# A Helical Minibinder Meets a Carrier Domain-Containing Protein

Let's begin with a methionine. It sits in a loop of our target, a carrier domain-containing protein, offering a flexible, oily side chain with a serine and a leucine close by. A second loop, rich in prolines and acidic residues, and a few strand residues complete the site.

Here is the target: METRVHLPDSEPPATIREVVAALKKQKLIAKHDKQSWGDWINLDGLQTVISIESMSGLTTSATIEQAEGEDDTFSSIIAAFRKLGWSGEDEDGSYAL

And here is our starting minibinder, 66 residues long: SQYARAVEESKAMLRELAVELEALAPYAQGGEPGAVRAYDQASGRQRRFQRLLRVSEKWLRIERAQ

Predicted starting complex, target first:
């Protein structure tokens, strides 16, 4: 399952370091994995992954690719993004996390 | 500044995406499934980098005004 999240335009862009730090505060073993085709945050020991669209370490959007059976992990990721002030995004628009 | 670098890199990415979208458009319009998927992915990336560019430009201007 894919969940899109973004930072409202009223806020300065987040750094990838801030996103990783927020995930670590939720007890996730998060590591930034920079690839030529994109930036990822891998969660050690888990199948759920986060893709981040960024330039020069700044980001306003991410996608959570939730693995089956990892609902507690997903809840922890959502809590991290909520604390950063991010919102969810779907076809109907923006919604509070 | 980090905002200035993000602005320049986002503009470069958006120029590349515009070229990719233009190249894919005739095949996606023709319904070729791989081209439709590639076009949709590039369009999504374009919207998200346009947002990053817009926000980075705003905060660069705020930074320079202080």
């Amino acid at each position: 399952m894919e969940t899109r999240v973004h930072l409202p335009d009223s806020e300065p862009p987040a750094t990838i370091r801030e996103v990783v730090a927020a995930l670590k505060k939720q007890k996730l073993i998060a590591k930034h994995d920079k690839q030529s085709w994109g930036d990822w945050i891998n969660l050690d020991g888990l199948q759920t992954v986060i893709s981040i669209e960024s330039m020069s370490g700044l980001t306003t959007s991410a996608t959570i690719e939730q693995a089956e059976g990892e609902d507690d992990t997903f809840s922890s990721i959502i809590a991290a993004f909520r604390k950063l002030g991010w919102s969810g995004e779907d076809e109907d628009g923006s919604y509070a996390l | 500044s980090q905002y200035a670098r993000a602005v320049e890199e986002s503009k470069a990415m958006l120029r590349e995406l515009a070229v990719e979208l233009e190249a894919l458009a005739p095949y996606a319009q023709g319904g070729e499934p791989g081209a439709v998927r590639a076009y949709d992915q590039a369009s999504g990336r374009q919207r998200r980098f346009q947002r990053l560019l817009r926000v980075s430009e705003k905060w660069l201007r705020i930074e320079r005004a202080q």

Every structure and every change in binding I describe comes from computation, with nothing measured.

That methionine is target M55. The binder's first helix lies against it and the neighboring S56 and L58, while the second helix reaches from there to target D9 through P13. We make each variant from the running best and compare the two.

## Y3A/F49Y/L52F

Here is the call for Y3A/F49Y/L52F: predicted binding is sharply down. Originally, binder Y3 rests against target P13 and L58, binder F49 against target E53 and M55, and binder L52 between the loops. The variant has no reliable placement. Removing one ring while enlarging the other side chains may spoil the fit, but we cannot single out a mutation.

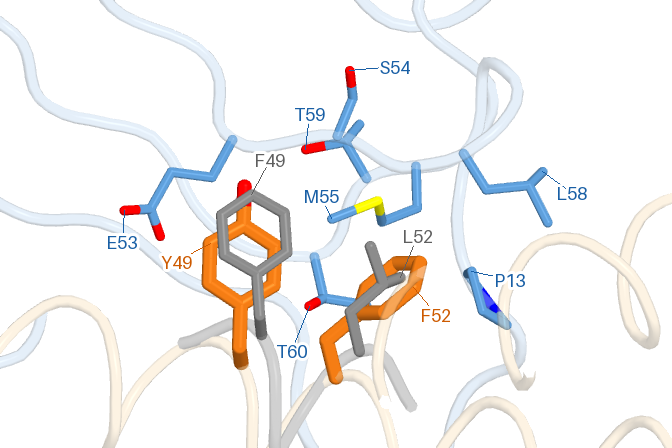
Binder L52F and F49Y near target E53, M55 and L58, with old side chains gray, new ones orange and target residues blue. Dashes in these pictures mark polar contacts in a single prediction; a bond that most other predictions lack is treated as absent in the text.

## R54L/S56F/W59V

When R54L/S56F/W59V is introduced into the running best, predicted binding is weakened. On the second helix, we give up R54's salt bridge to target D9, along with the W59 ring, which covers target E11, P12 and P13 and hydrogen-bonds to the E11 backbone. Those losses may matter, though without a dependable complex we cannot say what binder F56 does.

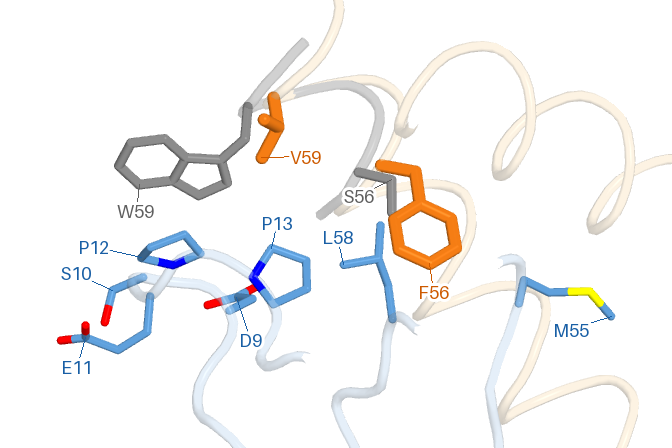
Binder W59V and S56F, with target E11, P12, P13 and L58.

## L52H

We annotate L52H as affinity-reducing in the prediction. The binder's leucine nestles among target P13, S54, M55, L58 and T59; with histidine, the binding arrangement becomes uncertain. Since this mutation stands alone, a reasonable inference is that a rigid, polar ring suits this partly oily recess poorly.

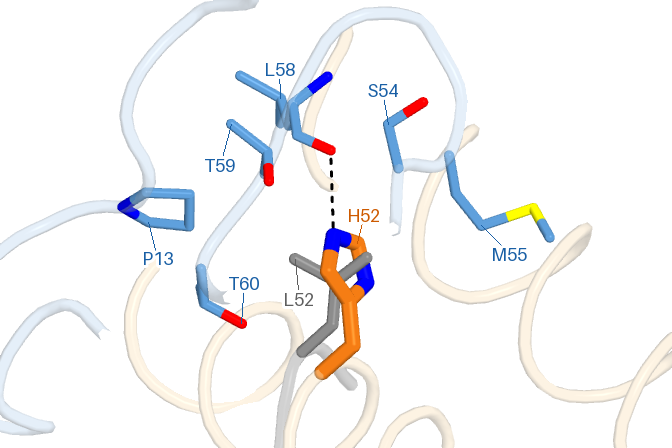
Binder L52H among target P13, M55, L58 and T59.

## R51Q

In simulations of the complex, R51Q is predicted to bind about as favorably as the running best. Binder R51, on the second helix, touches target H6 and forms salt bridges with D9 and E89. Glutamine instead hydrogen-bonds to target D9 and the L7 backbone. Either these bonds compensate or the salt bridges contribute little. We keep arginine.

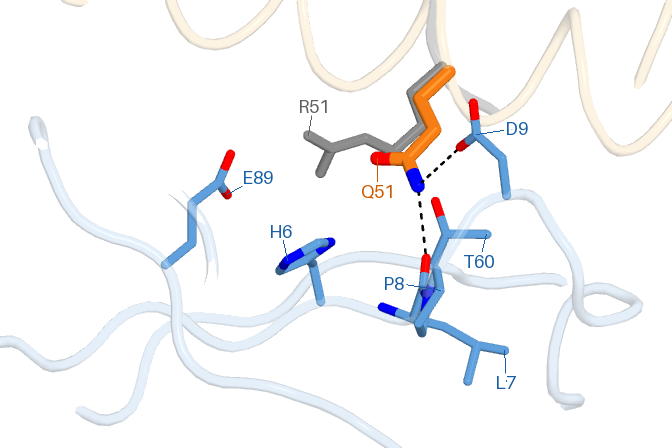
Binder R51Q beside target H6, L7, D9 and E89.

## R51T

With R51T in place, the binder roughly matches the running best in predicted binding. The short threonine only grazes target D9 and T60, so little replaces the arginine's contacts. That suggests the salt bridges bring little net benefit here, perhaps because pairing charges means stripping away their water. The starting design stays.

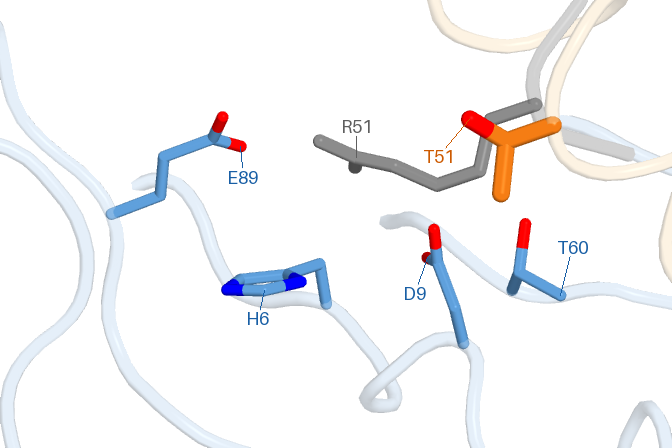
Binder R51T with target H6, D9, T60 and E89.

## S56L

Variant S56L gives a predicted affinity gain. Binder S56, on the second helix, hardly reaches target P13 and L58, whereas leucine settles against L58. Nearby, binder L52 trades target L58 for T60, and binder R54 loses its salt bridge to target D9. The new hydrophobic contact plausibly outweighs that loss, and we carry S56L forward.

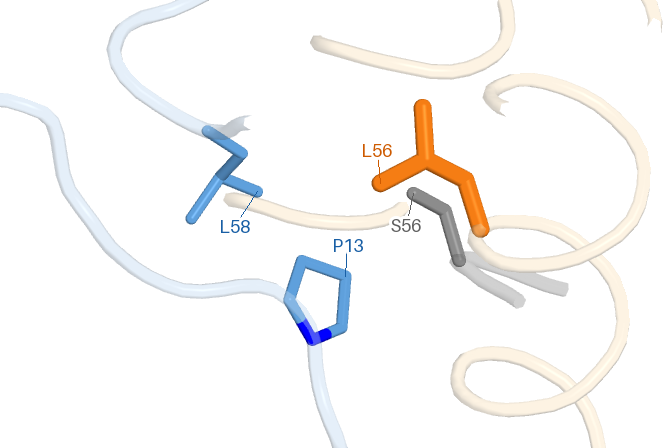
Binder S56L next to target P13 and L58.

## A6M/E9L/R51A

The call for A6M/E9L/R51A is that computed binding is far down. In the running best, binder A6 and E9 flank target M55, E9 hydrogen-bonds to target S56, and binder R51 bonds to target H6. The variant cannot be placed with confidence. Position 51 has tolerated shortening, so suspicion falls on the first helix, through crowding or a lost hydrogen bond.

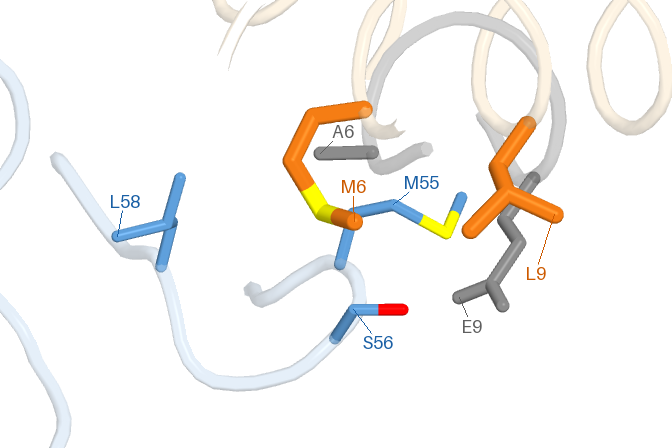
Binder A6M and E9L near target M55, S56 and L58.

## V55M

When V55M enters the running best, modelled binding is improved. The binder's valine touches target D9 and P13; methionine keeps D9 and reaches T60. Meanwhile, binder L56 picks up target P13, and binder R51 gains a hydrogen bond to the target T60 backbone. The longer side chain seems to span the loops better. V55M joins S56L.

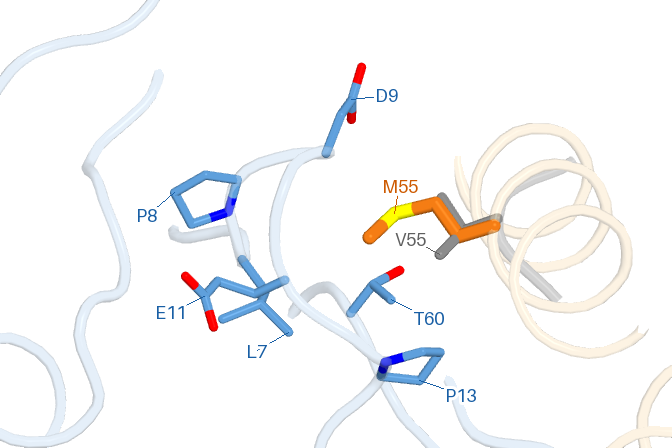
Binder V55M with target D9, P13 and T60.

## Q2M/A6L/R48W

Our annotation for Q2M/A6L/R48W is strongly affinity-reducing, as predicted. Binder R48 loses its salt bridge to target E53, and the tryptophan finds target W37, G38 and W40 as the whole binder shifts. Binder L6 still meets target M55, but position 2 lets go of target S56 and L58, binder Y3 loses its packing, and binder E9 loses its hydrogen bond. The new patch apparently cannot repay the loosening of the first helix.

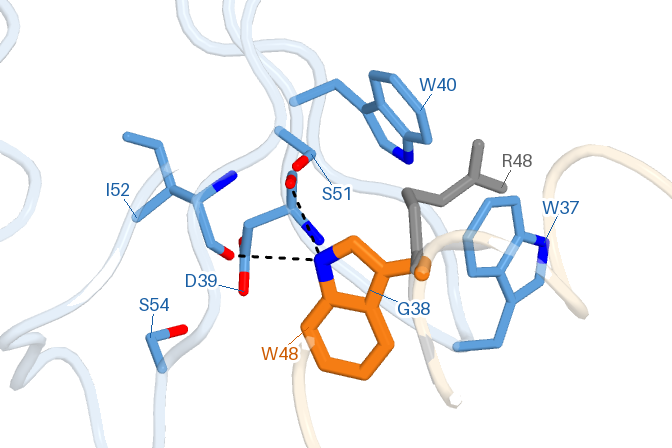
Binder R48W near target W37, G38, D39 and W40, with the old binder laid onto the new pose.

## Y3S/S10T/L56V

In simulations, Y3S/S10T/L56V is predicted to bind less favorably than the running best. Binder Y3 lies against target P13 and L58, while serine only brushes L58. Binder position 10 remains marginal to target M55, and binder V56 keeps the leucine's partners. Losing the aromatic ring is the most visible explanation, although the smaller valine could contribute.

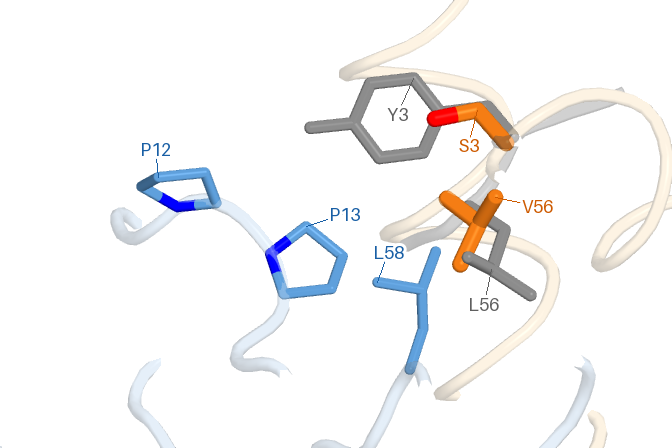
Binder L56V and Y3S beside target P12, P13 and L58.

## Q2W/M13W/R51F

With Q2W/M13W/R51F in place, the binder is expected to underperform the running best. Binder W2 keeps the glutamine's contacts and adds target T15, and binder W13 stays on target M55. Binder F51 touches target D9 and T60, but loses the arginine's salt bridge and backbone hydrogen bonds. An oily ring beside aspartate may be costly, though the tryptophans could share the blame.

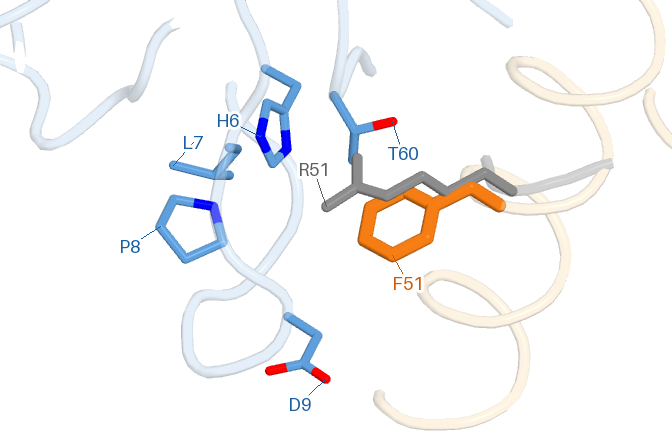
Binder R51F with target H6, L7, D9 and T60.

## L52M

Variant L52M comes out at predicted affinity parity. Like the leucine, methionine contacts target S54, M55 and T59, and it exchanges T60 for L58. Binder R51 and K58 lose hydrogen bonds to the target backbone. A flexible hydrophobic chain appears acceptable where histidine is not, but the running best is unchanged.

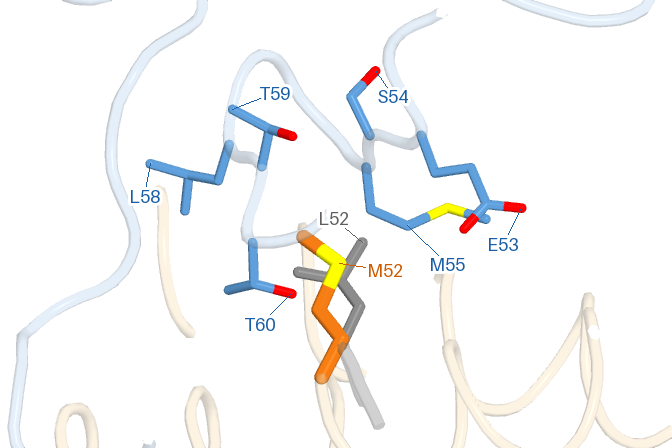
Binder L52M among target S54, M55, L58 and T59.

## Q2R/M13R/F49L

Here is the call for Q2R/M13R/F49L: predicted binding is down. Binder R2 preserves the contacts with target S56 and L58. Binder R13 and L49 both still touch target M55, but position 49 loses target E53. Putting a charge beside the target's methionine while shrinking its aromatic neighbor may hurt; the contacts change too little to settle it.

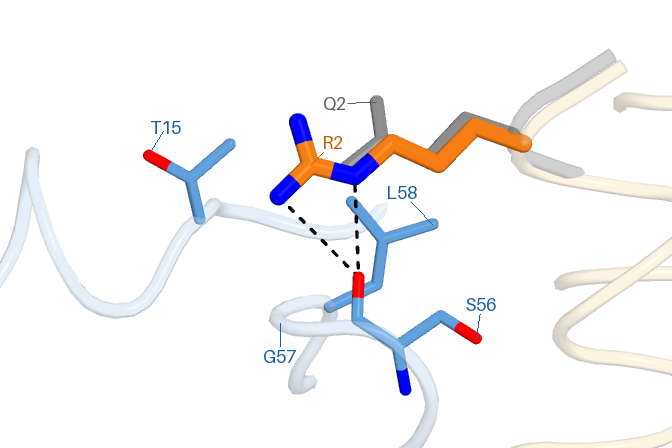
Binder Q2R near target T15, S56 and L58.

## S10V/L52M/W59F

When we introduce S10V/L52M/W59F, predicted binding is improved. Binder V10 now presses against target M55, which the serine scarcely reaches. Binder F59 still covers target E11, P12 and P13, without tryptophan's hydrogen bond. Binder M52 trades the leucine's partners for target L58, and binder R47 gains a salt bridge to target E89. Better burial of target M55 is an attractive explanation, but only L52M has been tried alone, and it is predicted to be neutral. All three mutations go forward.

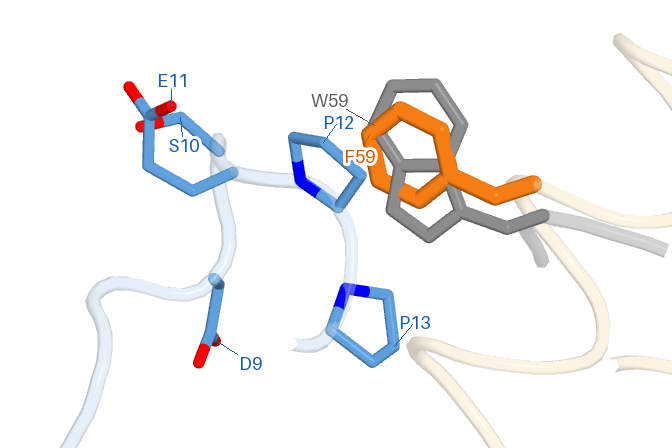
Binder W59F against target E11, P12 and P13.

## M55H

The computed annotation for binder M55H is affinity-neutral. Histidine keeps target D9 and T60, adds L7 and P13, and hydrogen-bonds to the E11 backbone. However, binder R51 gives up its bonds to target L7 and D9 and pairs with E89. Gains and losses may cancel, and we keep methionine.

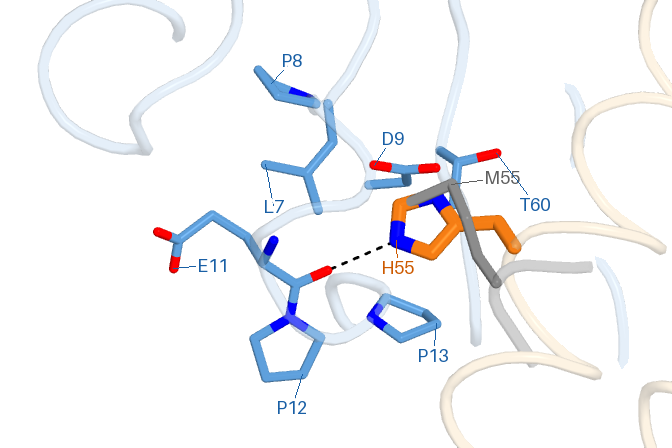
Binder M55H with target L7, D9, E11, P13 and T60.

## R5E/E9Q/M55H

In simulations, R5E/E9Q/M55H is computed to bind about as favorably as the running best. Binder H55 repeats the contacts we just saw. Binder position 5 touches target S56 with either charge, and binder Q9 retains contact with target M55 and a hydrogen bond to S56, though the backbone bond goes. Position 9 may need polarity more than charge. Nothing is carried forward.

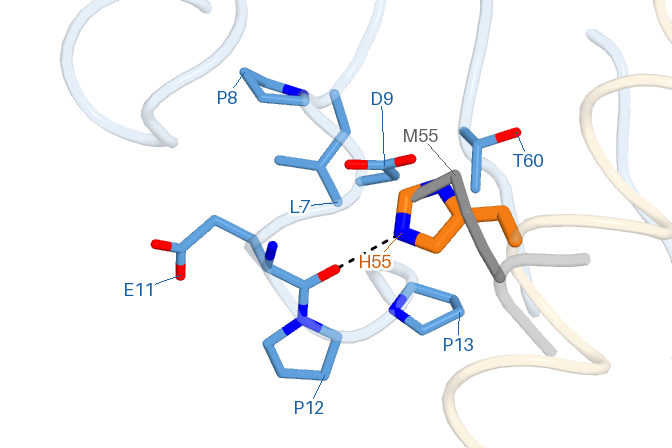
Binder M55H in this combination, near target L7, D9, E11 and P13.

## E9W

With E9W in place, the binder falls far short of the running best in predicted binding. Binder E9 lies along target M55 and hydrogen-bonds to both the side chain and backbone of target S56. With tryptophan, no trustworthy arrangement emerges. The bulky ring probably cannot reproduce those bonds and may crowd the loop, whereas glutamine is similar to glutamate in shape.

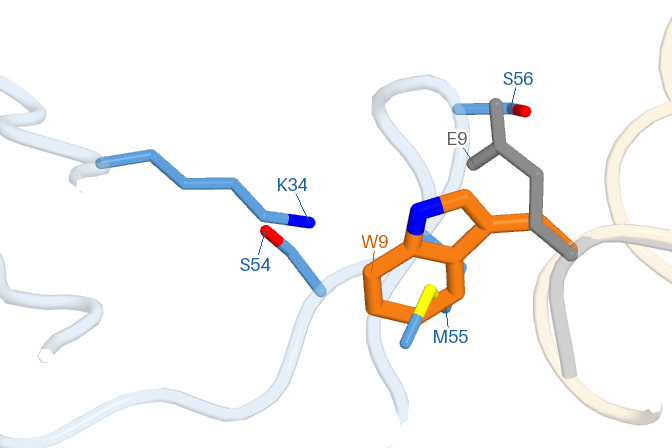
Binder E9W near target S54, M55 and S56, with the variant laid onto the earlier design's pose.

## R48K/R51M/F59I

Variant R48K/R51M/F59I gives a large predicted affinity loss. In the running best, binder R48 pairs with target E53, binder R51 with target D9, and binder F59 covers the target's P12 and P13. The variant's placement is unresolved. Aromatic faces often suit prolines, so losing the ring is a plausible cause, but we cannot separate it from the arginine mutations.

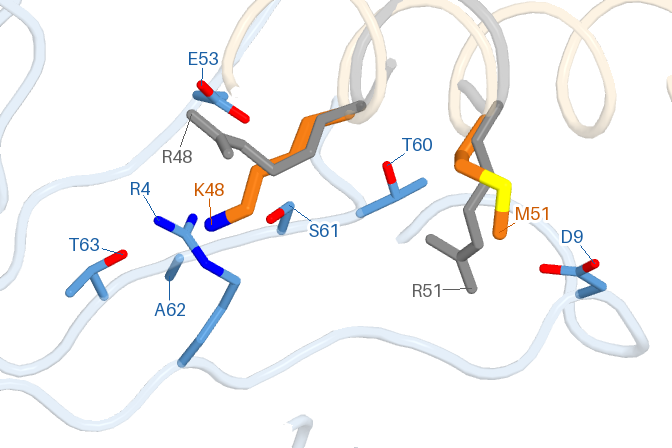
Binder R51M and R48K near target R4, D9 and E53, with the variant laid onto the earlier design's pose.

## S10V/L52M/V55M/S56L/W59F

Our overall best carries S10V/L52M/V55M/S56L/W59F. It is predicted to bind far better than the starting design, and its interface is modelled with confidence.

Here is its sequence: SQYARAVEEVKAMLRELAVELEALAPYAQGGEPGAVRAYDQASGRQRRFQRMLRMLEKFLRIERAQ

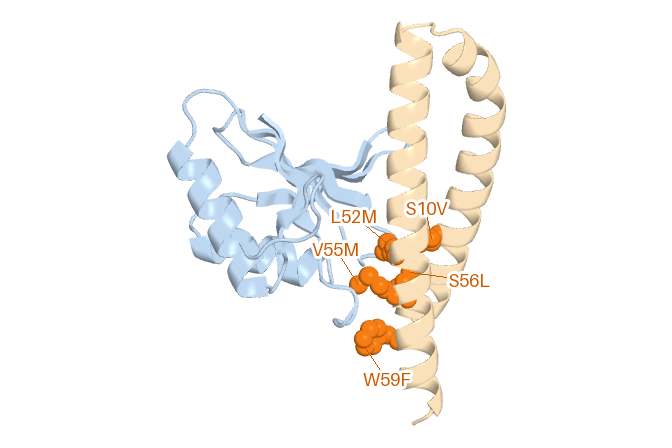
The whole final complex, with the target pale blue, the binder pale orange and side chains that differ from the start as orange spheres.

So what does this target want? The predictions favor a hydrophobic collar around target M55, supplied by binder V10, M13 and F49. Beside it, they favor a modestly sized polar residue at binder position 9, glutamate or apparently glutamine, that can hydrogen-bond to target S56. Binder Q2 and Y3 cover target L58.

Along the binder's second helix, they favor leucine or methionine at 52, the reach of methionine or histidine at 55, leucine at 56, and probably an aromatic ring at 59 against the target's prolines. Binder R48 keeps a salt bridge to target E53, while binder position 51 accepts neutral polar residues, at least in the starting design.

The clearest things to avoid are tryptophan at binder position 9 and histidine at 52. More tentatively, because these mutations come in groups, the predictions disfavor enlarging position 6, making 51 hydrophobic, or stripping the rings from 3, 49 and 59. Overall, they favor snug hydrophobic contact with the two loops, with the hydrogen bonding to target S56 left intact.